# Side-chain chemistry at an antibody interface with Q10081

A surface that mixes charged, polar and nonpolar groups poses a difficult problem for a binder. Covering hydrocarbon is generally favorable, but each charge or amide covered along with it loses water and needs a new partner. The site considered here, on the protein with UniProt accession Q10081, is such a surface, with lysines, arginines, glutamates and glutamines lying among aliphatic and aromatic side chains.

Target sequence: MSNLEFVYKYFNSLDVKELYDIYLLRTNVFVVEQKCAYPEVDEIDLKCGHLMLRNANGKLVAYARLIPEQQQTVRIGRVVVDPDERKNGYGRKLMLQALETSKQEFSSSKTFVLSSQEYAQPLYRSVGFKKCSDAYLEDGIPHVEMRLEL

The binder is an antibody Fv of 227 residues, made of heavy and light variable domains.

Starting design: VH: QVQLVQSGAEVKKPGSSVKVSCKASGYTFTSYWMHWVRQAPGQGLEWIGEIDPSDSSTDYNQKFKGRATITADKSTSTAYMELSSLRSEDTAVYYCARDGYERYFTPFDYWGQGTLVTVSS VL: QIQLTQSPSSLSASVGDRVTITCSASQYIRYMYWYQQKPGKAPKAWIYGASELESGVPSRFSGSGSGTDYTLTISSLQPEDFATYYCQQYTSYPLTFGGGTKVEIK

Predicted complex (target, then binder):
């Protein structure tokens, strides 16, 4: 039943079709659906790992980026699931794989962080993240910092 | 097959406390947040608070902070909401509702049948 | 906290009518959720995400809007659609609901 495939690549290893798929998914959700009128593509993309989940048909159904930071920390960002695929539990599967891939690719990492919209907190808590800040605004929307320590 | 079965109706006097239970079945209890919502007769819905059953962490609507206590018992897959210092304005149907984060963007995907709490002298 | 104002508070319409319910937020909402509640029953998740219908919800229902102004539309009202409909936000704590719109069939 599980014909799912995770693919992880650093930016310079992405092919043009993978990059197209990533930006199509991110812009359709963050820009078109969520109406975030700011540059979705940024320089962080050039310096991070890109984690892709593909189904049996090769469709990119979920994505996250893994950003190494100072002090043995990995930031997980741009967590997104294709709108037509949201009832399949792919968000949780993606986050579990993001943690496992980070341990493999950034072997000194011990701390994982992310910035969560309020409704998404239960997803991140389900894989071990805990809120570690008061709410703050990003693009006018409340967010909280969440952290997982190994 | 997900079911949330709540305890029965209660009649309480002002100043007392009530503890409503919500027994979950058909899913892994500790993997989903639980919310409590009430509805006064003929009125709308009001969020009381939430609990993560995996570690018992909670958050409350400020209106109820100090009077509401939400707990969870992992061994029985049961969430509880206790409301103290009851007043007549607390007369309502109390619901538990599961946070549907796996369904993404549908925070209250399954609801208990409701528990009527009547506060009268 | 974010206040949600539903309009109208009640309405009566005939079978086959197009019905529109509005929900206005005091602040920007990322996603608006909608619930249907029939008398004596718990609410049911009805519309979620941007405009997705919950499983089992008839295609005559639709959700639309962005920012602070959202609508639930029933394209051709049926007898089983009489209920109270609530909007709900999960953008900012505390979670809040609209006051509800009671739909009555004539």
């Amino acid at each position: 039943m599980s014909n799912l495939e995770f693919v992880y690549k650093y930016f310079n290893s992405l092919d043009v079709k993978e990059l197209y798929d990533i930006y199509l998914l991110r812009t359709n959700v963050f820009v078109v659906e969520q109406k975030c009128a700011y540059p979705e593509v940024d320089e962080i993309d050039l310096k991070c790992g890109h984690l892709m989940l593909r189904n049996a048909n090769g469709k990119l159904v979920a994505y996250a980026r893994l950003i190494p930071e100072q002090q043995q920390t990995v930031r997980i960002g741009r967590v997104v699931v294709d709108p037509d695929e949201r009832k399949n539990g792919y968000g949780r599967k993606l986050m579990l794989q993001a943690l496992e891939t980070s341990k493999q690719e950034f072997s000194s990492s011990k701390t994982f962080v992310l910035s969560s919209q309020e409704y998404a907190q239960p997803l991140y808590r389900s894989v071990g993240f805990k809120k570690c800040s008061d709410a703050y605004l990003e693009d006018g929307i409340p967010h909280v910092e969440m952290r997982l320590e190994l | 097959q997900v079911q949330l079965v709540q305890s029965g109706a209660e009649v309480k006097k002002p100043g007392s406390s009530v503890k409503v239970s919500c027994k979950a079945s058909g899913y892994t209890f500790t993997s989903y947040w639980m919310h409590w919502v009430r509805q006064a007769p003929g009125q709308g819905l009001e969020w009381i608070g939430e609990i993560d059953p995996s570690d018992s962490s909670t958050d409350y609507n400020q209106k109820f902070k100090g009077r509401a206590t939400i707990t969870a018992d992992k061994s029985t897959s049961t969430a509880y909401m206790e409301l103290s210092s009851l007043r007549s304005e607390d007369t309502a149907v109390y619901y538990c509702a599961r946070d549907g984060y796996e369904r993404y963007f549908t925070p209250f995907d399954y609801w208990g049948q409701g528990t009527l709490v009547t506060v009268s002298s | 906290q974010i206040q949600l104002t539903q309009s109208p508070s009640s309405l009566s319409a005939s079978v086959g009518d197009r019905v529109t319910i509005t929900c206005s937020a005091s602040q920007y909402i990322r996603y608006m959720y909608w619930y249907q509640q029939k008398p004596g029953k718990a609410p049911k998740a009805w519309i979620y995400g941007a405009s997705e219908l919950e499983s089992g919800v008839p295609s005559r229902f639709s959700g639309s809007g962005s920012g602070t102004d959202y609508t639930l539309t029933i394209s051709s009202l049926q007898p089983e659609d009489f209920a109270t409909y609530y909007c709900q936000q999960y953008t900012s704590y505390p979670l809040t609901f609209g006051g509800g719109t009671k739909v009555e069939i004539k």

Every structure and every statement about binding here comes from computation, not from experiment.

Binder residues carry the prefix H: or L: for the heavy or light chain, and residues without a prefix belong to the target. Numbering is sequential along each chain and follows no antibody convention. Each variant is built on, and compared with, the best design so far, called the incumbent.

In the starting model, the heavy chain's complementarity-determining regions (CDRs) cover the helical stretch from Gln121 to Ser126 and reach the loop bearing Arg86 and Lys87. The light chain meets Glu33 to Lys35, Gln117 to Tyr119, Ile141 and Lys87.

## H:Tyr101Trp

Replacing H:Tyr101 in CDR-H3 with tryptophan is predicted to be strongly deleterious. The tyrosine lies against Pro122, Leu123 and Ser126 on a target helix. With tryptophan, the binder cannot be placed reliably, so there are no new contacts to inspect. A reasonable inference is that the larger indole fits poorly where a single ring sits comfortably. The starting design remains the incumbent.

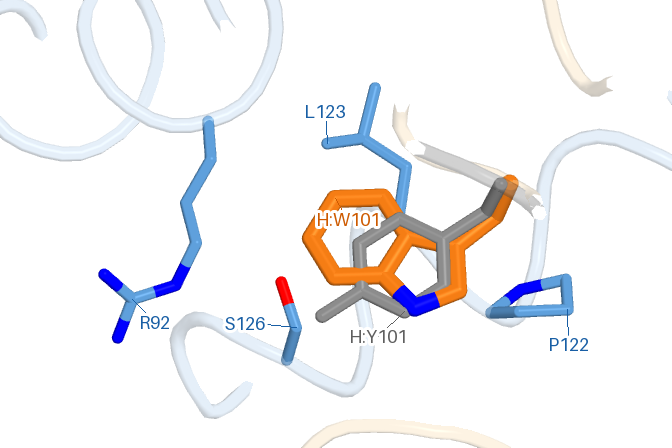
H:Tyr101Trp is shown with the old side chain in gray, the new one in orange, and target residues Arg92, Pro122, Leu123 and Ser126 in blue. Only one of the repeated predictions is pictured each time, with dashes for its possible hydrogen bonds; the discussion ignores those that don't recur across predictions.

## L:Tyr28Gly

The CDR-L1 mutation L:Tyr28Gly is predicted to be neutral. The tyrosine ring rests on Ile141, which glycine only grazes, while nearby L:Arg30 gains a salt bridge to Asp139. Either the ring contributes little in this setting or the new ion pair offsets its loss. The mutation is not carried forward.

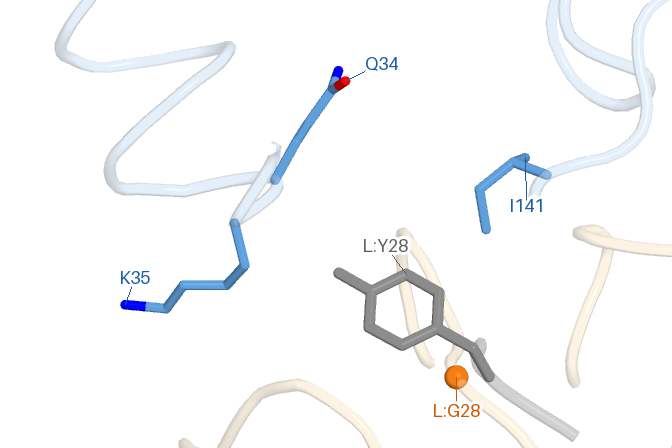
L:Tyr28Gly is shown beside target residues Gln34, Lys35 and Ile141.

## H:Asp99Glu

Computed binding goes up with H:Asp99Glu, in CDR-H3. Aspartate contacts Pro122, and glutamate keeps that contact while adding a salt bridge to Arg125. Its extra methylene probably gives the carboxylate the reach it needs.

The neighbors adjust as well. H:Glu50 pairs with Arg125 as H:Asp52 lets go of it, and H:Trp33 loses its packing against Gln121 and Pro122. The benefit may therefore reflect a reorganization around the arginine as much as any one bond. This variant becomes the incumbent.

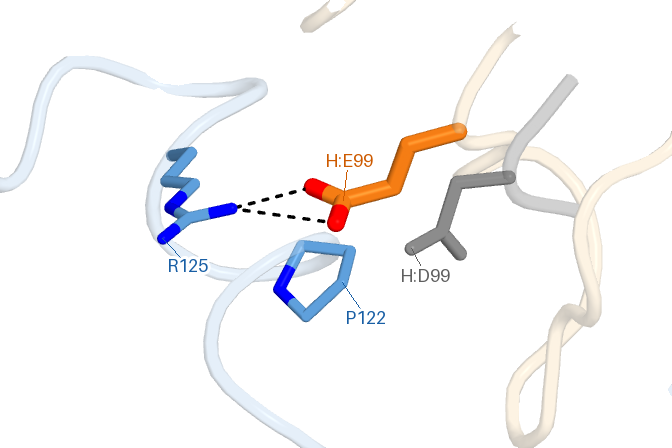
H:Asp99Glu appears with target residues Pro122 and Arg125.

## L:Tyr31Trp

The variant carrying L:Tyr31Trp in CDR-L1 is expected to be a much weaker binder. The tyrosine hydrogen-bonds to Glu33 and Gln34 and packs against both, as well as Tyr119. The tryptophan variant yields no trustworthy model of the complex, so the cause is uncertain. Tryptophan is bulkier and lacks a hydroxyl that can both donate and accept hydrogen bonds, and either difference could matter. Tyrosine stays.

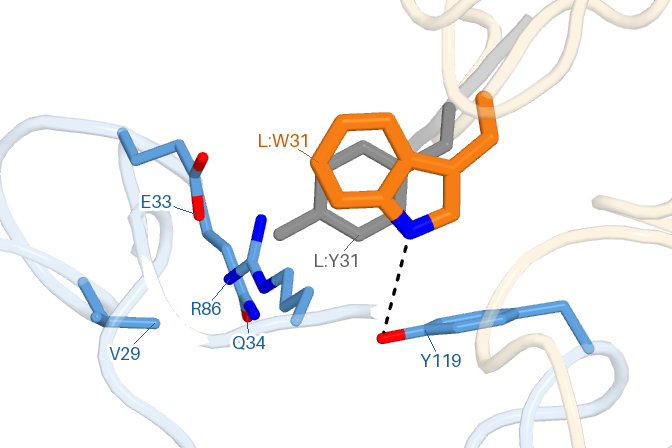
L:Tyr31Trp is drawn among target residues Val29, Glu33, Gln34, Arg86 and Tyr119.

## H:Phe105Asp

H:Phe105Asp, in CDR-H3, is predicted to be beneficial. In the incumbent, phenylalanine leans on Arg86 and Tyr119. Aspartate instead lies against Lys87 and forms a salt bridge with it, suggesting that this basic loop is better served by a countercharge than by a ring.

Elsewhere, H:Glu102 gains packing against Lys87, and H:Arg103 gains hydrogen bonds to Tyr119 and the Val79 backbone. In exchange, H:Tyr104 leaves Leu123, and the backbone of L:Leu53 loses its hydrogen bond to Lys87. H:Asp105 joins H:Glu99 in the incumbent.

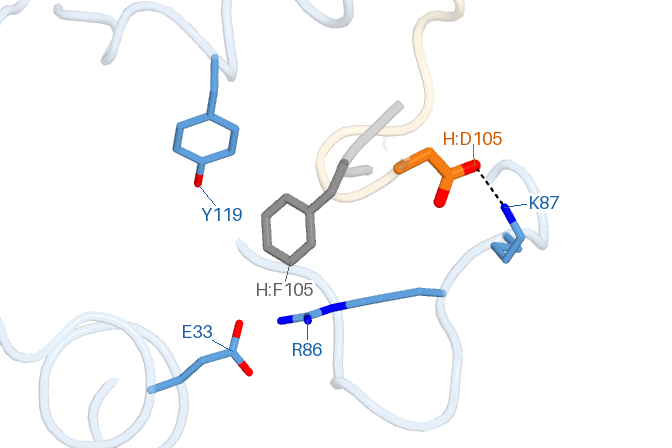
H:Phe105Asp is shown with target residues Glu33, Arg86, Lys87 and Tyr119.

## L:Arg30Ser

Computed binding is essentially unchanged by L:Arg30Ser in CDR-L1. Arginine hydrogen-bonds to Gln117 and the Gln34 backbone, and it lies against those residues, Tyr119 and Ile141. Serine replaces all this with a hydrogen bond to Glu118, and the binder shifts on the target.

In the new position, H:Ser31 bonds to Arg92 and H:Trp33 meets Lys130, but H:Arg103 leaves the Val79 backbone and approaches the like charge of Lys87. The salt bridge from H:Asp59 to Lys131 also goes. Gains and losses apparently cancel, and the incumbent stands.

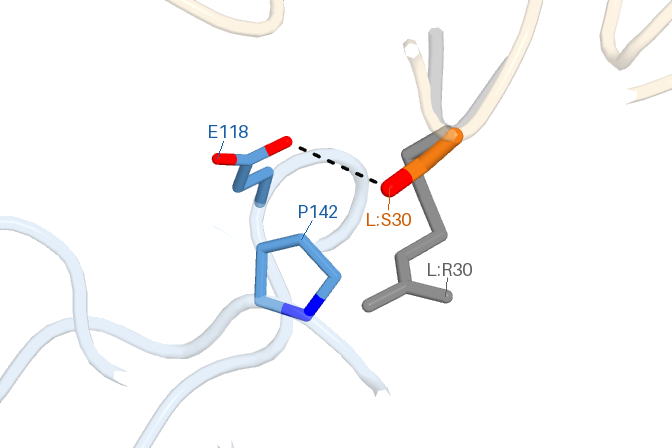
L:Arg30Ser is shown near target residues Glu118 and Pro142, with the old binder superimposed on the new pose.

## H:Glu102Thr

With H:Glu102Thr in CDR-H3, computed binding goes down sharply. The glutamate runs alongside Lys87 and hydrogen-bonds to the backbone of Gly89. No dependable binding geometry emerges for threonine. Being short, branched and uncharged, it may fail to reach that backbone, and it removes a negative charge beside a basic loop. Glutamate is retained.

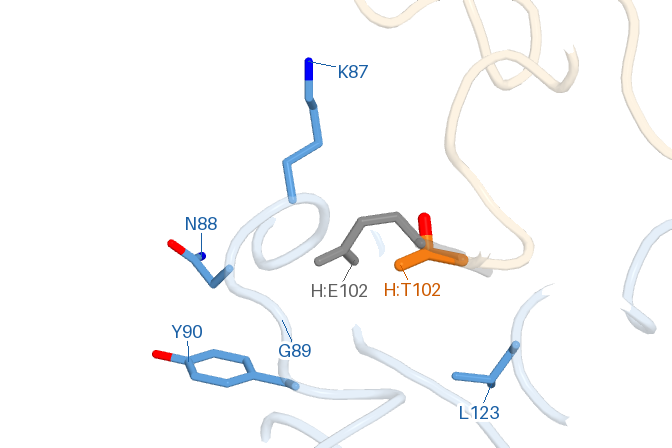
H:Glu102Thr appears beside target residues Lys87, Asn88, Gly89, Tyr90 and Leu123.

## L:Arg30Asn

L:Arg30Asn is predicted to be neutral. Asparagine preserves the hydrogen bond to Gln117 and the packing against Tyr119, but gives up arginine's contacts with Gln34 and Ile141. Among the surrounding changes, L:Tyr28 reaches Cys36 and L:Ala50 reaches Glu33, while L:Tyr90 loses Pro122 and H:Asp59 loses its salt bridge to Lys131. The trade appears even, so the incumbent keeps arginine.

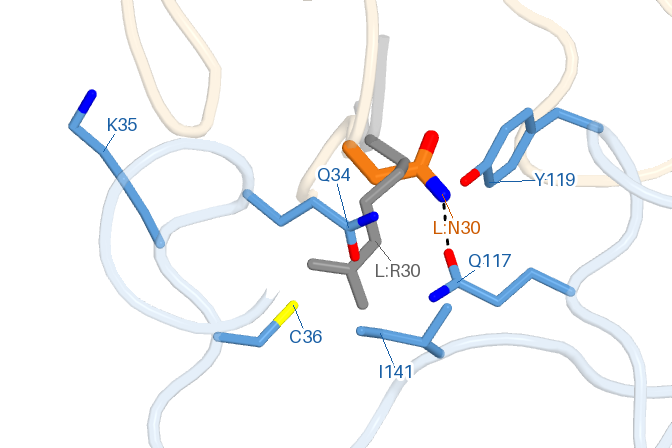
L:Arg30Asn is drawn with target residues Gln34, Lys35, Cys36, Gln117, Tyr119 and Ile141.

## H:Trp33Ser

The CDR-H1 mutation H:Trp33Ser is expected to give a far weaker binder. In the incumbent, the indole lies against Arg125, the residue that H:Glu99 pairs with. Aromatic faces are good partners for arginine, and serine offers no comparable surface. Losing that support is a plausible cause, although the variant's modelled complex is too uncertain to confirm it. Tryptophan stays.

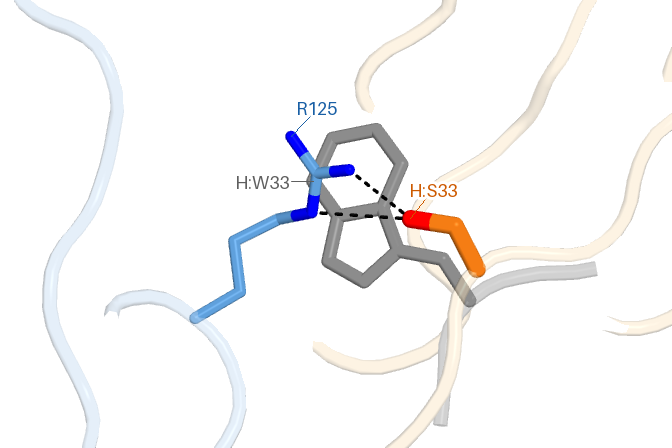
H:Trp33Ser is shown next to target residue Arg125.

## L:Arg30Thr

Computed binding goes up markedly with L:Arg30Thr. Threonine keeps the hydrogen bond to Gln117 and the packing against Gln34, Gln117 and Tyr119. It gives up arginine's contact with Ile141 and its bond to the Gln34 backbone, while L:Ala50 gains contact with Glu33.

Removing a long, charged side chain cannot be the whole explanation, because serine and asparagine do so without predicted benefit. The asparagine variant also gains the L:Ala50 contact. Of these replacements, only threonine retains the packing against both glutamines, so its compact, branched shape may fill the space with less loss of flexibility than arginine suffers. The contacts do not fully explain the size of the gain. L:Thr30 enters the incumbent.

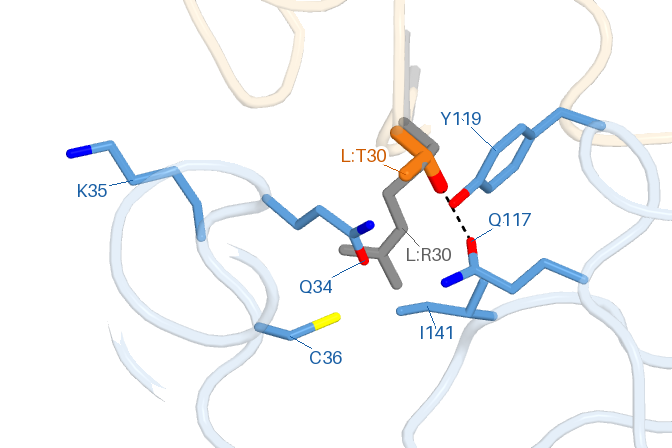
L:Arg30Thr appears among target residues Gln34, Lys35, Cys36, Gln117, Tyr119 and Ile141.

## H:Arg103Tyr

In CDR-H3, H:Arg103Tyr is predicted to be deleterious. The incumbent's arginine touches Val79 and Leu123 and hydrogen-bonds to Tyr124 and the Val79 backbone. Tyrosine loses the Tyr124 bond, keeps the rest, and adds packing against Val81 and Ala120. Elsewhere, H:Tyr104 gains Val29 and L:Thr91 gains Pro142, while L:Ala50 loses Glu33.

These contacts do not readily explain the decline, a reminder that more extensive contact need not mean a better fit. The incumbent is unchanged.

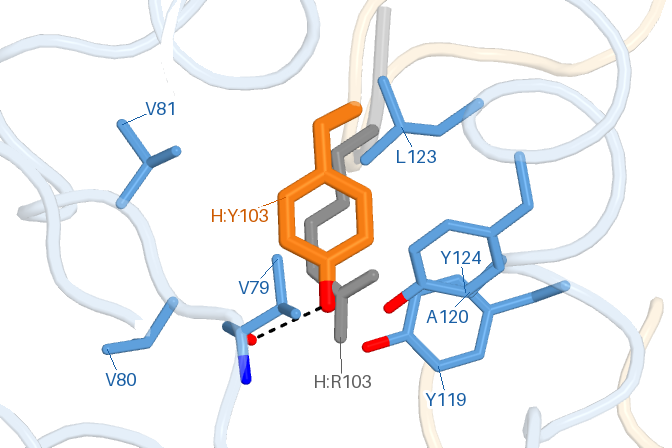
H:Arg103Tyr is shown with target residues Val79, Val80, Val81, Tyr119, Ala120, Leu123 and Tyr124.

## H:Arg103Phe

The H:Arg103Phe variant is expected to be a stronger binder. Phenylalanine gives up arginine's hydrogen bonds and settles among Val79, Val81, Gly91, Ala120 and Leu123, a largely nonpolar pocket.

Tyrosine also replaces the charge with a ring, yet it lowers computed binding, which points to its hydroxyl as the difficulty. Even with a backbone partner, that group may cost too much to strip of water, or it may hold the ring in a poorer position. H:Phe103 is carried forward.

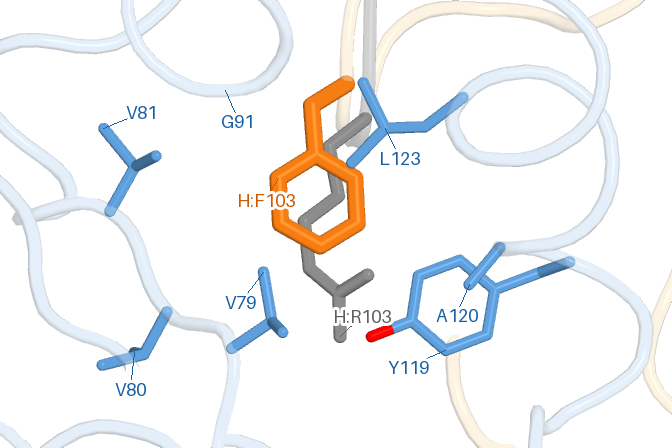
H:Arg103Phe is drawn with target residues Val79, Val80, Val81, Gly91, Tyr119, Ala120 and Leu123.

## L:Tyr90Lys

Computed binding goes down with L:Tyr90Lys in CDR-L3. The tyrosine packs against Glu118, Tyr119 and Pro122, and its backbone hydrogen-bonds to that of Tyr119. Lysine makes only glancing contact with Glu118 and forms no salt bridge, despite the opposite charge.

The heavy chain is affected too. H:Glu50 and H:Glu99 lose their salt bridges to Arg125, which bonds instead to the backbones of H:Thr30 and H:Ser31. The ring may thus help to position both chains, and the incumbent keeps it.

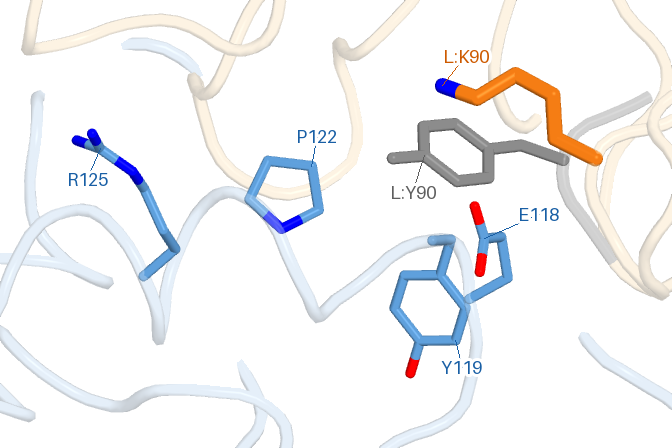
L:Tyr90Lys appears with target residues Glu118, Tyr119, Pro122 and Arg125.

## H:Asp55Glu

H:Asp55Glu, in CDR-H2, leaves computed binding about level. In the incumbent, aspartate already forms a salt bridge with Lys130. Glutamate keeps it and adds packing against the lysine, but the bridges from H:Asp52 to Lys130 and from H:Glu50 to Arg125 are lost. Extra length seems to offer little when the partner is already within reach, and the mutation is not kept.

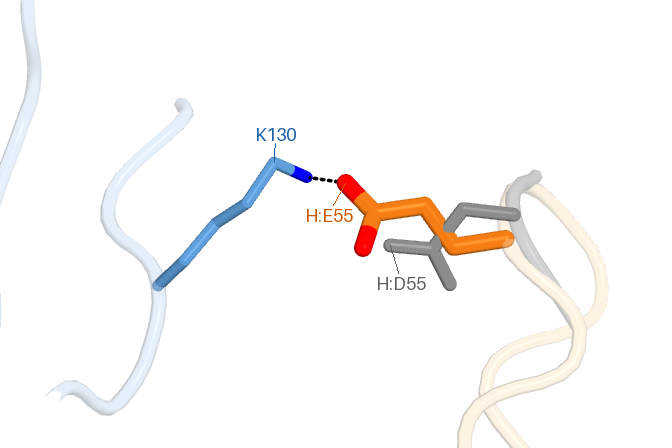
H:Asp55Glu is shown beside target residue Lys130.

## The resulting design

The best design of the series combines H:Asp99Glu, H:Arg103Phe, H:Phe105Asp and L:Arg30Thr. It is expected to be a much stronger binder than the starting design, and its interface is modelled with confidence.

Final design: VH: QVQLVQSGAEVKKPGSSVKVSCKASGYTFTSYWMHWVRQAPGQGLEWIGEIDPSDSSTDYNQKFKGRATITADKSTSTAYMELSSLRSEDTAVYYCAREGYEFYDTPFDYWGQGTLVTVSS VL: QIQLTQSPSSLSASVGDRVTITCSASQYITYMYWYQQKPGKAPKAWIYGASELESGVPSRFSGSGSGTDYTLTISSLQPEDFATYYCQQYTSYPLTFGGGTKVEIK

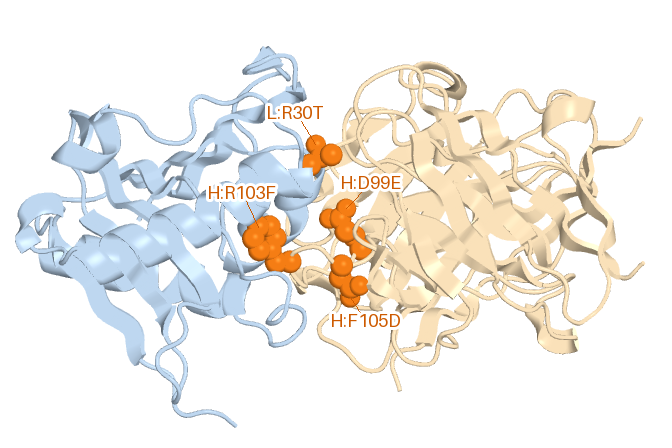
The whole final complex is shown with the target in pale blue, the binder in pale orange, and the side chains that differ from the start as orange spheres.

## What this target wants from a binder

The predictions favor acids of suitable length opposite the target's basic residues. H:Glu99 and H:Glu50 pair with Arg125, which also rests against H:Trp33. H:Asp105 and H:Glu102 engage the Lys87 loop, while either acid serves at H:55, opposite Lys130.

In the pocket around Val79, Val81, Ala120 and Leu123, the models prefer phenylalanine at H:103 to arginine or tyrosine. Between Gln34, Gln117 and Tyr119, they prefer threonine at L:30, a compact residue that both packs and hydrogen-bonds. They also favor keeping tyrosine at H:101 against the Pro122 helix, at L:31 against Glu33 and Gln34, and at L:90 against Glu118 and Tyr119. The ring at L:28 appears dispensable, at least in the starting design.

The predictions argue against enlarging H:Tyr101 or L:Tyr31 to tryptophan, shrinking H:Trp33 to serine, or exchanging H:Glu102 for threonine, all of which carry large computed penalties. Tyrosine at H:103 and lysine at L:90 are also predicted to weaken binding, though less severely.